Design review of an antibody Fv against a Saccharospirillum DUF4180 protein

The site on this DUF4180 domain-containing protein from Saccharospirillum is mostly helical, and it mixes methionines and other nonpolar side chains with amides and charged groups. A binder has to cover the greasy patches while replacing the hydrogen bonds that their polar neighbours would otherwise make with water.

Target sequence: MKQHTQLASDLIGRAMEHGYLLLDETELPAEFFNLSTGLAGEVMQKFVNYQLPLAIVVRAPSDHGDRFAELVHEHQRHPMIRFFADAESANVWLDSSR

Starting Fv: VH: EVQLQESGPGLVKPSETLSLTCTVSGFSLSEYDISWVRQPPGKGLEWLGVMLAGDYQAYNSVFKSRLTISKDNSKNQVSLKLSSVTAADTAVYYCARIDDDVDSFAYWGQGTLVTVSS VL: DIVLTQSPDSLAVSLGERATINCRASESVVLYGFHLEHWFQQKPGQPPKLLIYRKSNRASGIPDRFSGSGSRTDFTLTISSLQAEDVAVYYCHQNVIVPTTFGGGTKVEIK

Here is the predicted structure of the unmutated complex.
């Protein structure tokens, strides 16, 4: 509970500083990718709440399980939160979202 | 015991700056977000902005050009300044704590009436 | 911005009878499985008081005659047996997207 709140708060703070956030999957704890923990939902809900673009680089979504891969698919055209195979494509989207 | 209390001048002249302070106790401003919400007499509730635990602010765009929210963790105070006020800014001003486990305002101050009049 | 439209604007109900207040949101109040709609009670001269959070959870100290229900855009506060102390203005609220917004209020009176 407190650990999840702290992560979401830290990420929002980073995003507020620049108006967006780009993350690599290695910057996130394993619990983020396990959707049953609720951590991903908490983080993403806050980014939507404050309307801050979030791009996450995930090289092979299916390596995190089928549920996570489905989340990635559902976010292909999401206005605020998207997943990318590499940082270059993530930055293209972030630049166009501003 | 969680408490919030608003304070400041009850009367402000048009074109001047409304300045209020929310003093909190029973919790740390480094752990909780504090919002300002106002209510014109006989009317509904209007969210103004938030001071995040992480020292960033978000503002309602309607007020963003006139509104500043700041805090002093050592004094347990969150401050509100609203510049260039008019009669439309007459309202009861509340500070309220956002609790993540309910995603809403679980604790409110008593409110303070600010009247904008010449 | 998410606009919340409450109905009715005022409601007169006999003691012991059911009061129902509706709120319609211009966009979904459900995000990533989180219900982000809430209800507040406000009596004259007092701050708003949280009644129901996240659709259907009663806040601490709230009697079980208060209940909430709803769907993606339409949600309801029900007072199953109105008591004299329930005379107040009731507001729906969303915390999905900033600015967080409130409905216009419903005044509940004894018939």
């Amino acid at each position: 509970m407190k650990q999840h709140t702290q992560l979401a708060s830290d990420l929002i703070g980073r995003a507020m500083e620049h108006g967006y956030l780009l993350l690599d999957e290695t910057e996130l704890p394993a619990e983020f990718f396990n959707l049953s923990t609720g951590l991903a939902g908490e983080v993403m809900q806050k980014f939507v709440n404050y309307q801050l673009p979030l791009a996450i680089v995930v090289r092979a979504p299916s390596d995190h399980g089928d549920r996570f891969a489905e989340l990635v698919h559902e976010h292909q055209r999401h206005p605020m939160i998207r997943f990318f195979a590499d940082a270059e494509s993530a930055n293209v989207w972030l630049d166009s979202s501003r | 015991e969680v408490q919030l209390q608003e304070s400041g001048p009850g009367l402000v002249k048009p074109s001047e700056t409304l300045s209020l302070t929310c003093t909190v106790s029973g919790f740390s401003l480094s752990e909780y977000d504090i919002s300002w919400v106002r209510q014109p007499p006989g009317k509904g509730l209007e969210w103004l902005g938030v001071m995040l635990a992480g020292d960033y602010q978000a503002y309602n765009s309607v007020f963003k050009s006139r509104l500043t929210i700041s805090k002093d963790n050592s004094k347990n105070q969150v401050s509100l300044k609203l510049s260039s006020v008019t009669a439309a800014d007459t309202a009861v001003y509340y500070c309220a704590r956002i609790d993540d486990d309910v995603d809403s305002f679980a604790y409110w101050g008593q409110g303070t009436l600010v009247t904008v009049s010449s | 911005d998410i606009v919340l439209t409450q109905s009715p604007d005022s409601l007169a109900v006999s003691l012991g009878e059911r009061a129902t207040i509706n709120c319609r949101a211009s966009e979904s109040v459900v995000l990533y499985g989180f219900h982000l709609e809430h209800w507040f009670q406000q009596k004259p001269g007092q701050p708003p008081k949280l009644l129901i959070y996240r659709k259907s959870n009663r806040a601490s100290g709230i009697p079980d005659r208060f209940s909430g229900s709803g769907s993606r855009t339409d949600f309801t506060l029900t007072i199953s047996s109105l008591q004299a102390e329930d005379v107040a203005v009731y507001y729906c609220h969303q915390n999905v997207i900033v600015p967080t917004t409130f409905g216009g209020g419903t005044k509940v009176e004894i018939k």

All structures and binding effects here are model predictions, and experiments might show something different. Binder residues carry H: for the heavy chain or L: for the light chain, and unprefixed residues belong to the target. Numbering is sequential along each chain and follows no antibody scheme. Each mutant is made from, and compared with, the template, meaning the best design so far.

1. L:Y32D replaces a CDR-L1 tyrosine that lies against G41, M44, Q45, H75 and I81 and hydrogen bonds to H75. With it applied, predicted binding is reduced, and the template stays. The mutant cannot be placed reliably on the target. Aspartate is probably too short and too charged to stand in for a ring on this partly nonpolar surface.

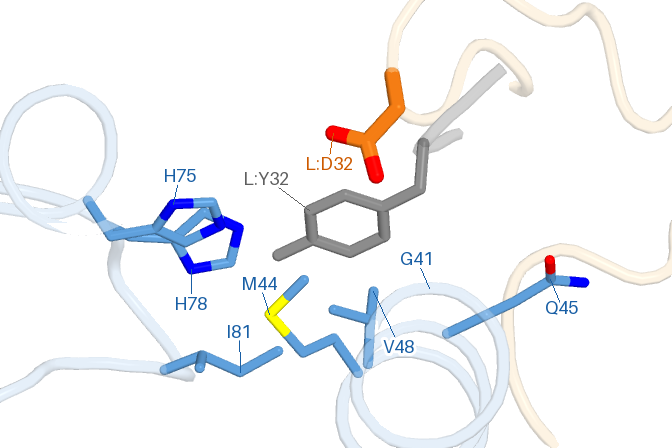
L:Y32D beside M44, Q45, H75 and I81, with the old side chain gray, the new one orange and target residues blue. Dashes in these pictures mark polar contacts in a single prediction; the text goes by what most predictions agree on, which may be fewer bonds.

2. H:E31D shortens a CDR-H1 glutamate that has no lasting contact with the target. Modelled binding under this substitution is about preserved, and the template is unchanged. The aspartate also makes no persistent contact and keeps the same charge, which likely explains the indifference.

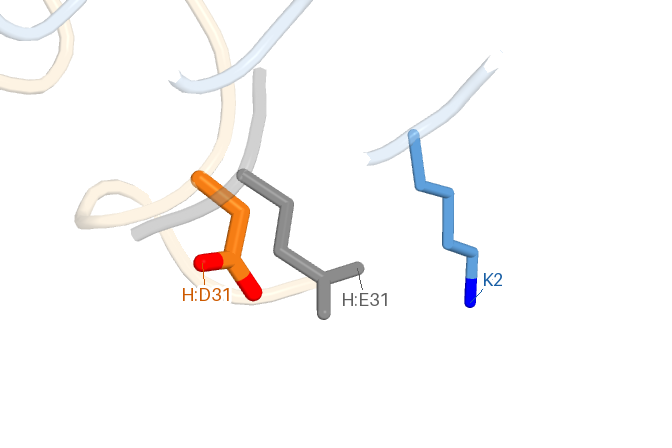
H:E31D, shown with target K2.

3. H:D33S, H:Y56W, H:Q57E and L:Y32F come together. H:D33 grazes Y50, while in CDR-H2 H:Y56 rests on G13, M16 and E17 and H:Q57 just reaches M16. L:Y32 occupies its patch around M44 and H75. The predictions suggest that the set leaves affinity far lower, and it is dropped. No dependable bound structure emerges. Phenylalanine lacks the hydroxyl for bonding to H75, but any of the four changes could contribute.

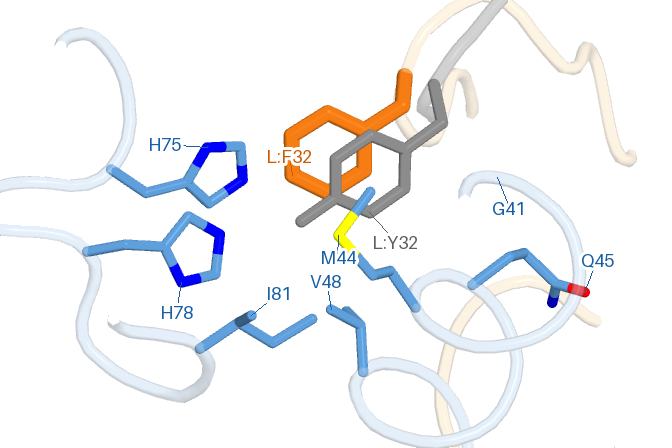
L:Y32F laid onto the earlier design's pose, near M44, Q45 and H75.

4. H:Y56F removes the hydroxyl from the ring over G13, M16 and E17, and L:L36R replaces a CDR-L1 leucine that leans on Q45. The pair leaves the computed hold on the target looser than the template's, and is not kept. Phenylalanine retains all three neighbours, and arginine both touches and hydrogen bonds to Q45, so the contacts do not explain the loss.

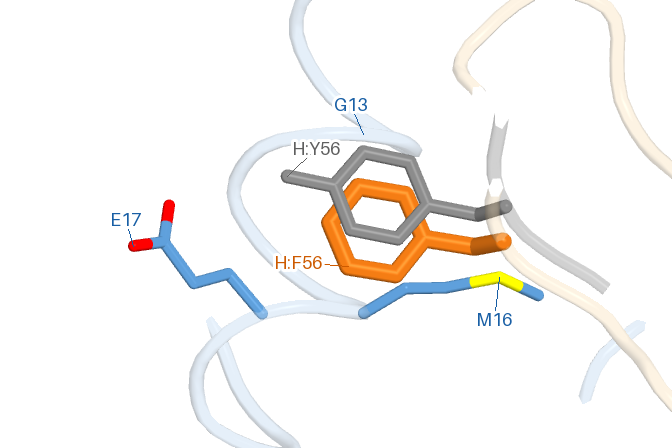
H:Y56F against G13, M16 and E17.

5. H:G54S and H:A58I alter CDR-H2, where the glycine has no regular target partner and the alanine touches Y50. The takeaway is that predicted binding improves, and this mutant becomes the template. Isoleucine spans M16 and Y50, while serine only brushes G13. H:D103 gains a hydrogen bond to Q45, although the contacts of H:Y56 with G13, L:L36 with Q45 and L:V96 with N49 lapse. Fuller nonpolar coverage by isoleucine is a plausible cause, but neither substitution is tested alone.

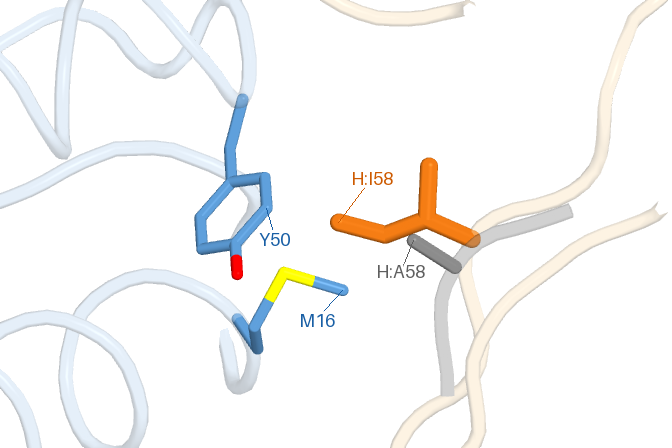
H:A58I beside M16 and Y50.

6. L:F34K replaces a CDR-L1 phenylalanine lying over G41, E42 and Q45. Introduced into this binder, it is predicted to improve binding, and it is carried forward. Lysine hydrogen bonds to Q45. H:D100 gains a bond to T5, and H:Y56 and L:L36 recover their lost packing. Meanwhile L:Y32 leaves G41, and hydrogen bonds from L:N95 to N49 and L:V98 to Q51 are lost. A flexible cation probably suits the amide of Q45 and the nearby acid E42 better than a ring does.

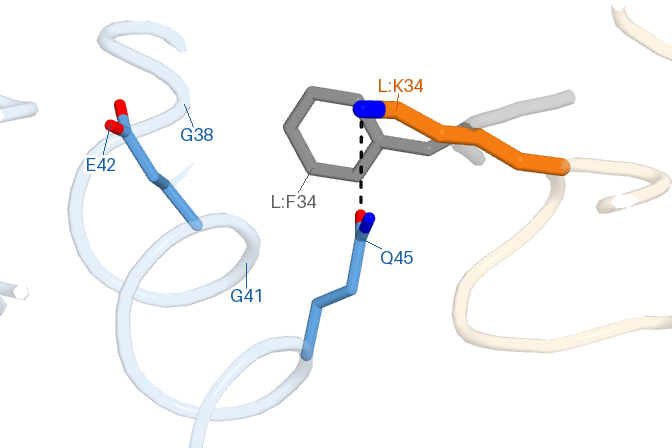
L:F34K among G38, G41, E42 and Q45.

7. H:V50W enlarges a CDR-H2 valine at the edge of Y50, and L:Y32T replaces the tyrosine on M44, Q45 and H75. With both applied, binding is expected to be greatly reduced, so the template stands. The bound arrangement is uncertain. Threonine probably cannot match the tyrosine's reach, and tryptophan may crowd the interface, but the two effects cannot be separated.

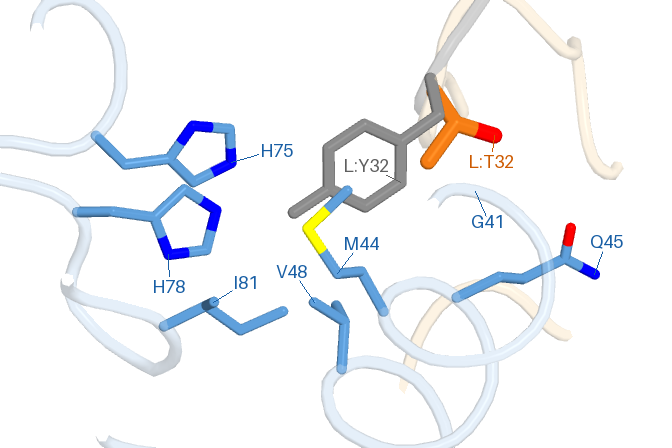
L:Y32T laid onto the earlier design's pose, with M44, Q45 and H75.

8. H:Y56I puts a branched aliphatic side chain in place of the ring on G13, M16 and E17. Computed binding under it is severely impaired, and it is discarded. Isoleucine keeps G13 and M16 but not E17. H:S54 gains a bond to the backbone of S9, while H:D33 loses its bond to Y50 and H:L52 comes off M16. These scattered changes suggest that branching close to the backbone shifts CDR-H2 and disturbs its neighbours.

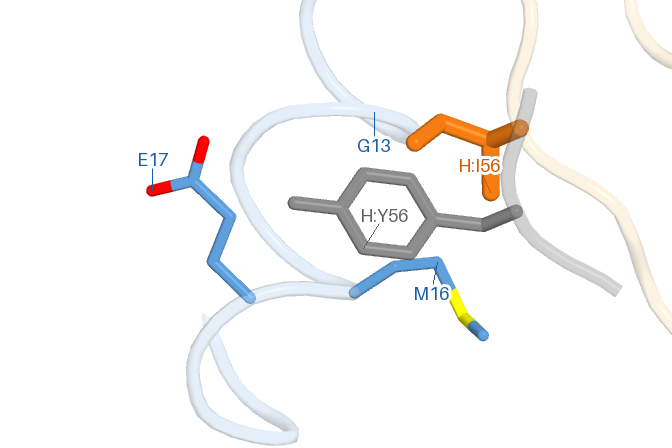
H:Y56I with G13, M16 and E17.

9. H:Y56G removes that same side chain entirely, and H:Q57A trims the glutamine that skims M16. It would seem from the models that the pair leaves affinity higher, and it becomes the template. Glycine makes no stable contact and alanine still only skims M16, so no new contact accounts for the gain. Glycine may let the loop relax where isoleucine strains it, though the alanine could also be responsible.

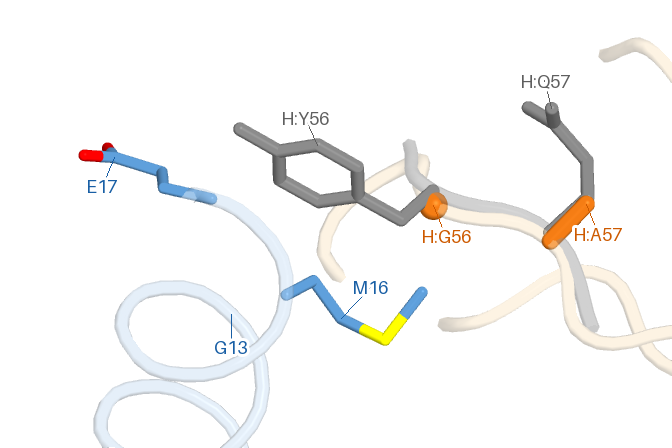
H:Y56G and H:Q57A near G13, M16 and E17.

10. H:V102L lengthens a CDR-H3 valine that does not regularly meet the target. It leaves the predicted hold about as it was, and is not adopted. Leucine finds no partner either. The salt bridge with K46 passes from H:D100 to H:D33, possibly an even trade.

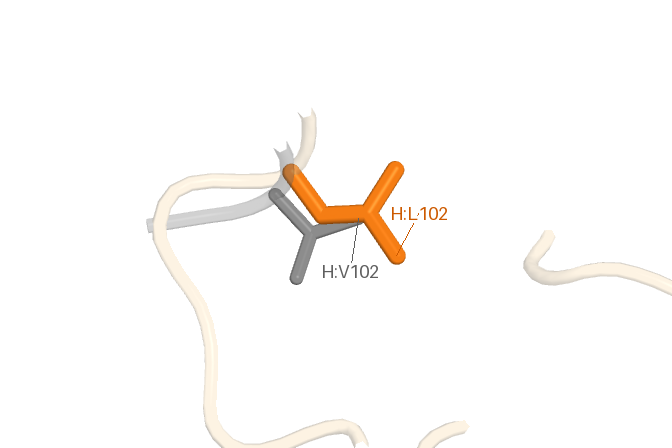
H:V102L, with no target residue close enough to draw.

11. H:D33N and H:D103L replace aspartates that hydrogen bond to Y50 and Q45, respectively. With them, L:L31G removes a leucine on Q45 and V48, and L:I97L reshapes a CDR-L3 residue on V48 and Q51. The upshot is that modelled binding deteriorates sharply, and the template stays. There is no trustworthy structure to inspect. Losing polar partners and V48 coverage together could explain the result, but no single substitution can be blamed.

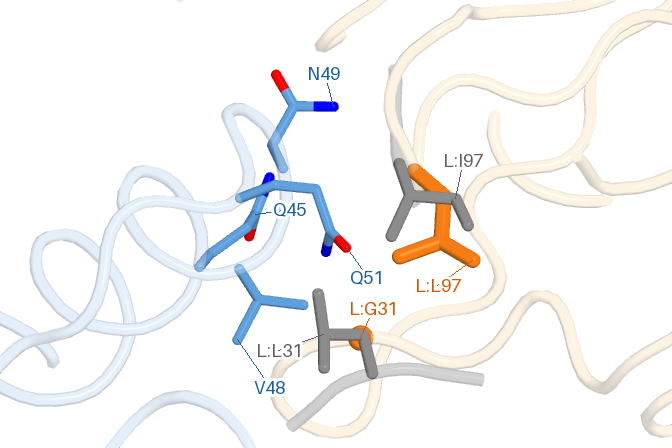
L:I97L and L:L31G laid onto the earlier design's pose, by Q45, V48, N49 and Q51.

12. H:L52F enlarges a CDR-H2 leucine on M16 and Y50, and L:V96W enlarges a CDR-L3 valine whose backbone bonds to N49. Introduced together, they impair predicted binding and are not kept. Phenylalanine additionally reaches I12, the backbone bond persists, and H:V50 meets Y50. However, H:D33 swaps its Y50 bond for a salt bridge with K46, H:E31 loses a salt bridge with K2, and L:Y32 comes off Q45. The extra bulk may displace more than it adds.

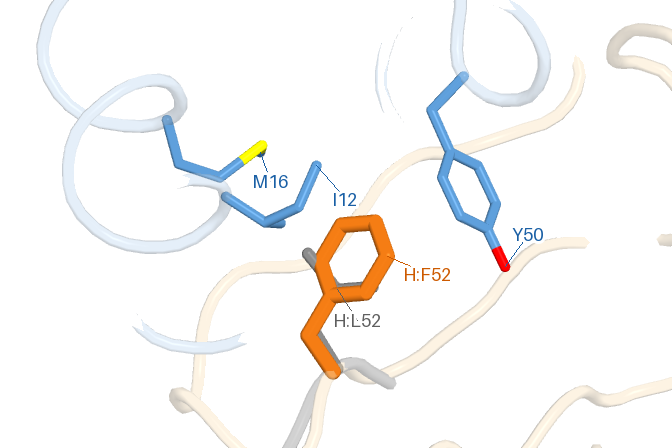
H:L52F beside I12, M16 and Y50.

13. H:A57L extends the alanine at the fringe of M16, and L:L36Y replaces the leucine against Q45. With these applied, computed binding is much reduced, and the template remains. Both new residues keep their predecessors' contacts, and H:D100 settles against T5. Yet H:I58 loses M16, H:D103 loses its Q45 bond and H:E31 loses K2. The larger side chains perhaps shift how the Fv sits.

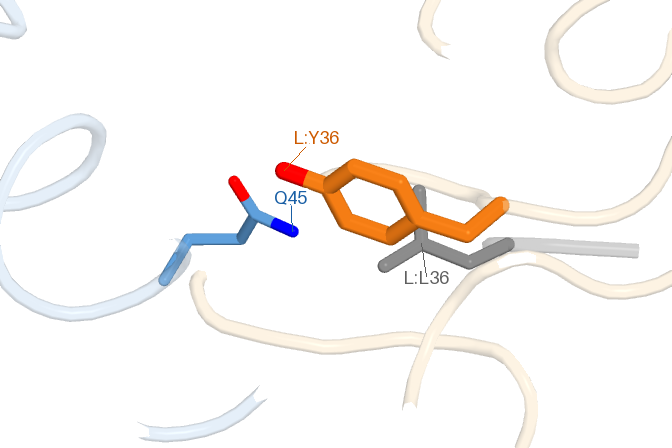
L:L36Y next to Q45.

14. H:I58Y, H:D100Y, L:Y32T and L:V96H change four loops. H:I58 covers M16 and Y50, H:D100 pairs with K46 close to the like-charged E42, L:Y32 engages M44, Q45 and H75, and the L:V96 backbone bonds to N49. Predicted binding under this set is heavily impaired, and it is dropped. The mutant has no well-defined placement, plausibly because several anchoring contacts are disturbed at once.

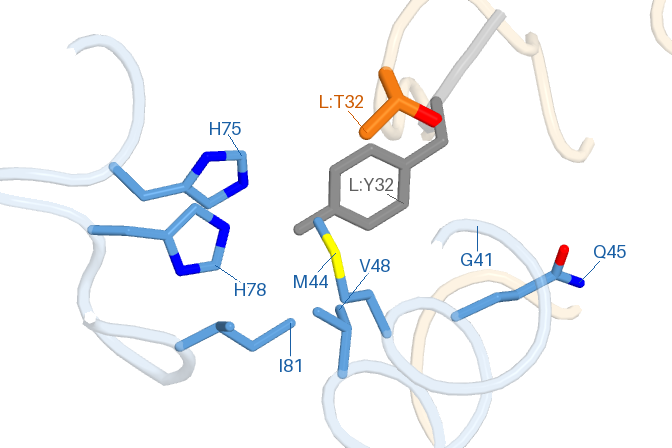
L:Y32T near M44, Q45, H75 and I81.

15. H:E31D, H:I98L, H:D100N and L:T100F are combined. In this template H:E31 forms a salt bridge with K2, and H:D100 pairs with K46 near E42. H:I98 in CDR-H3 and L:T100 in CDR-L3 lack consistent contacts. The set appears to leave modelled affinity higher, and it becomes the template. H:N100 hydrogen bonds to K46, L:F100 lies against Y50, and L:V98 gains packing with Q51. H:L98 lightly touches K46 and Y50, while H:D31 gives up K2 and grazes Q6. Relief of repulsion from E42 and better enclosure of Y50 are both reasonable explanations, though neither is isolated.

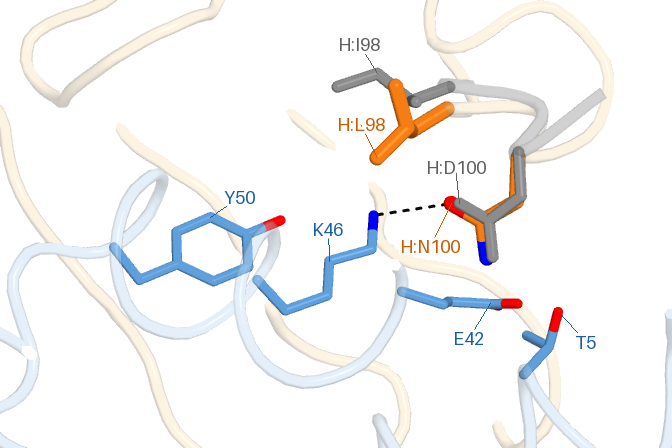
H:D100N and H:I98L with T5, E42, K46 and Y50.

16. H:I58E replaces the isoleucine on M16 and Y50, and L:V96L changes the valine whose backbone bonds to N49. They leave the predicted hold looser than the template's, and are not adopted. Both positions keep their partners, while H:V50 gains Y50 and H:L52 gains I12. H:D33 turns from Y50 to K46, H:N100 loses its K46 bond, and L:Y32 leaves Q45. Partly burying a carboxylate on a nonpolar patch is a likely cost, although the leucine may contribute.

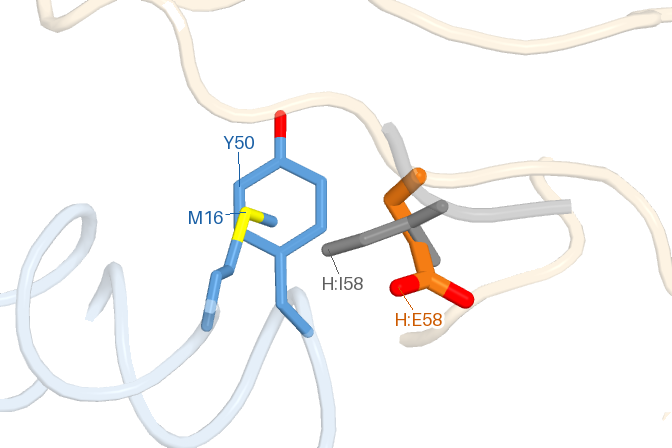
H:I58E against M16 and Y50.

The best design overall is mutant 15, which is predicted to bind far better than the starting Fv and has a confidently modelled interface. It carries H:E31D, H:G54S, H:Y56G, H:Q57A, H:A58I, H:I98L, H:D100N, L:F34K and L:T100F.

Final Fv: VH: EVQLQESGPGLVKPSETLSLTCTVSGFSLSDYDISWVRQPPGKGLEWLGVMLASDGAIYNSVFKSRLTISKDNSKNQVSLKLSSVTAADTAVYYCARLDNDVDSFAYWGQGTLVTVSS VL: DIVLTQSPDSLAVSLGERATINCRASESVVLYGKHLEHWFQQKPGQPPKLLIYRKSNRASGIPDRFSGSGSRTDFTLTISSLQAEDVAVYYCHQNVIVPFTFGGGTKVEIK

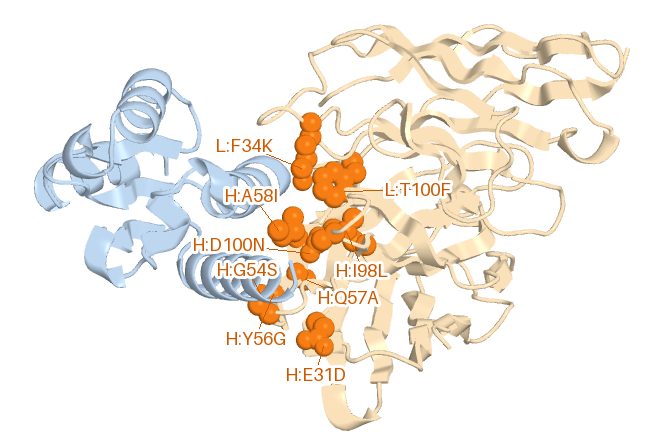
The whole final complex, with the target pale blue, the binder pale orange and side chains that differ from the start as orange spheres.

The predictions favor nonpolar coverage of M16 and Y50, supplied by medium aliphatic side chains at H:52 and H:58, with a phenylalanine at L:100 also meeting Y50. V48 is covered by the aliphatic L:L31 and L:I97. Tyrosine is favored at L:32, where it lies on M44 and Q45 and bonds to H75. Every mutant lacking it fares worse, although only aspartate is tested alone.

The target's polar groups are best met by hydrogen-bonding partners. Lysine at L:34, which bonds to Q45, is the one substitution predicted to help on its own. H:D103 also bonds to Q45, H:D33 to Y50, and the neutral H:N100 to K46, without placing another acid beside E42. The backbone of L:N95, L:V96 and L:V98 holds N49, so the shape of CDR-L3 is probably worth preserving.

The predictions favor small residues at H:56 and H:57, and argue directly against isoleucine at H:56. With less certainty, since these changes come only in combinations, they also discourage a negative charge at H:58 and added bulk at H:50, H:52, L:36 and L:96.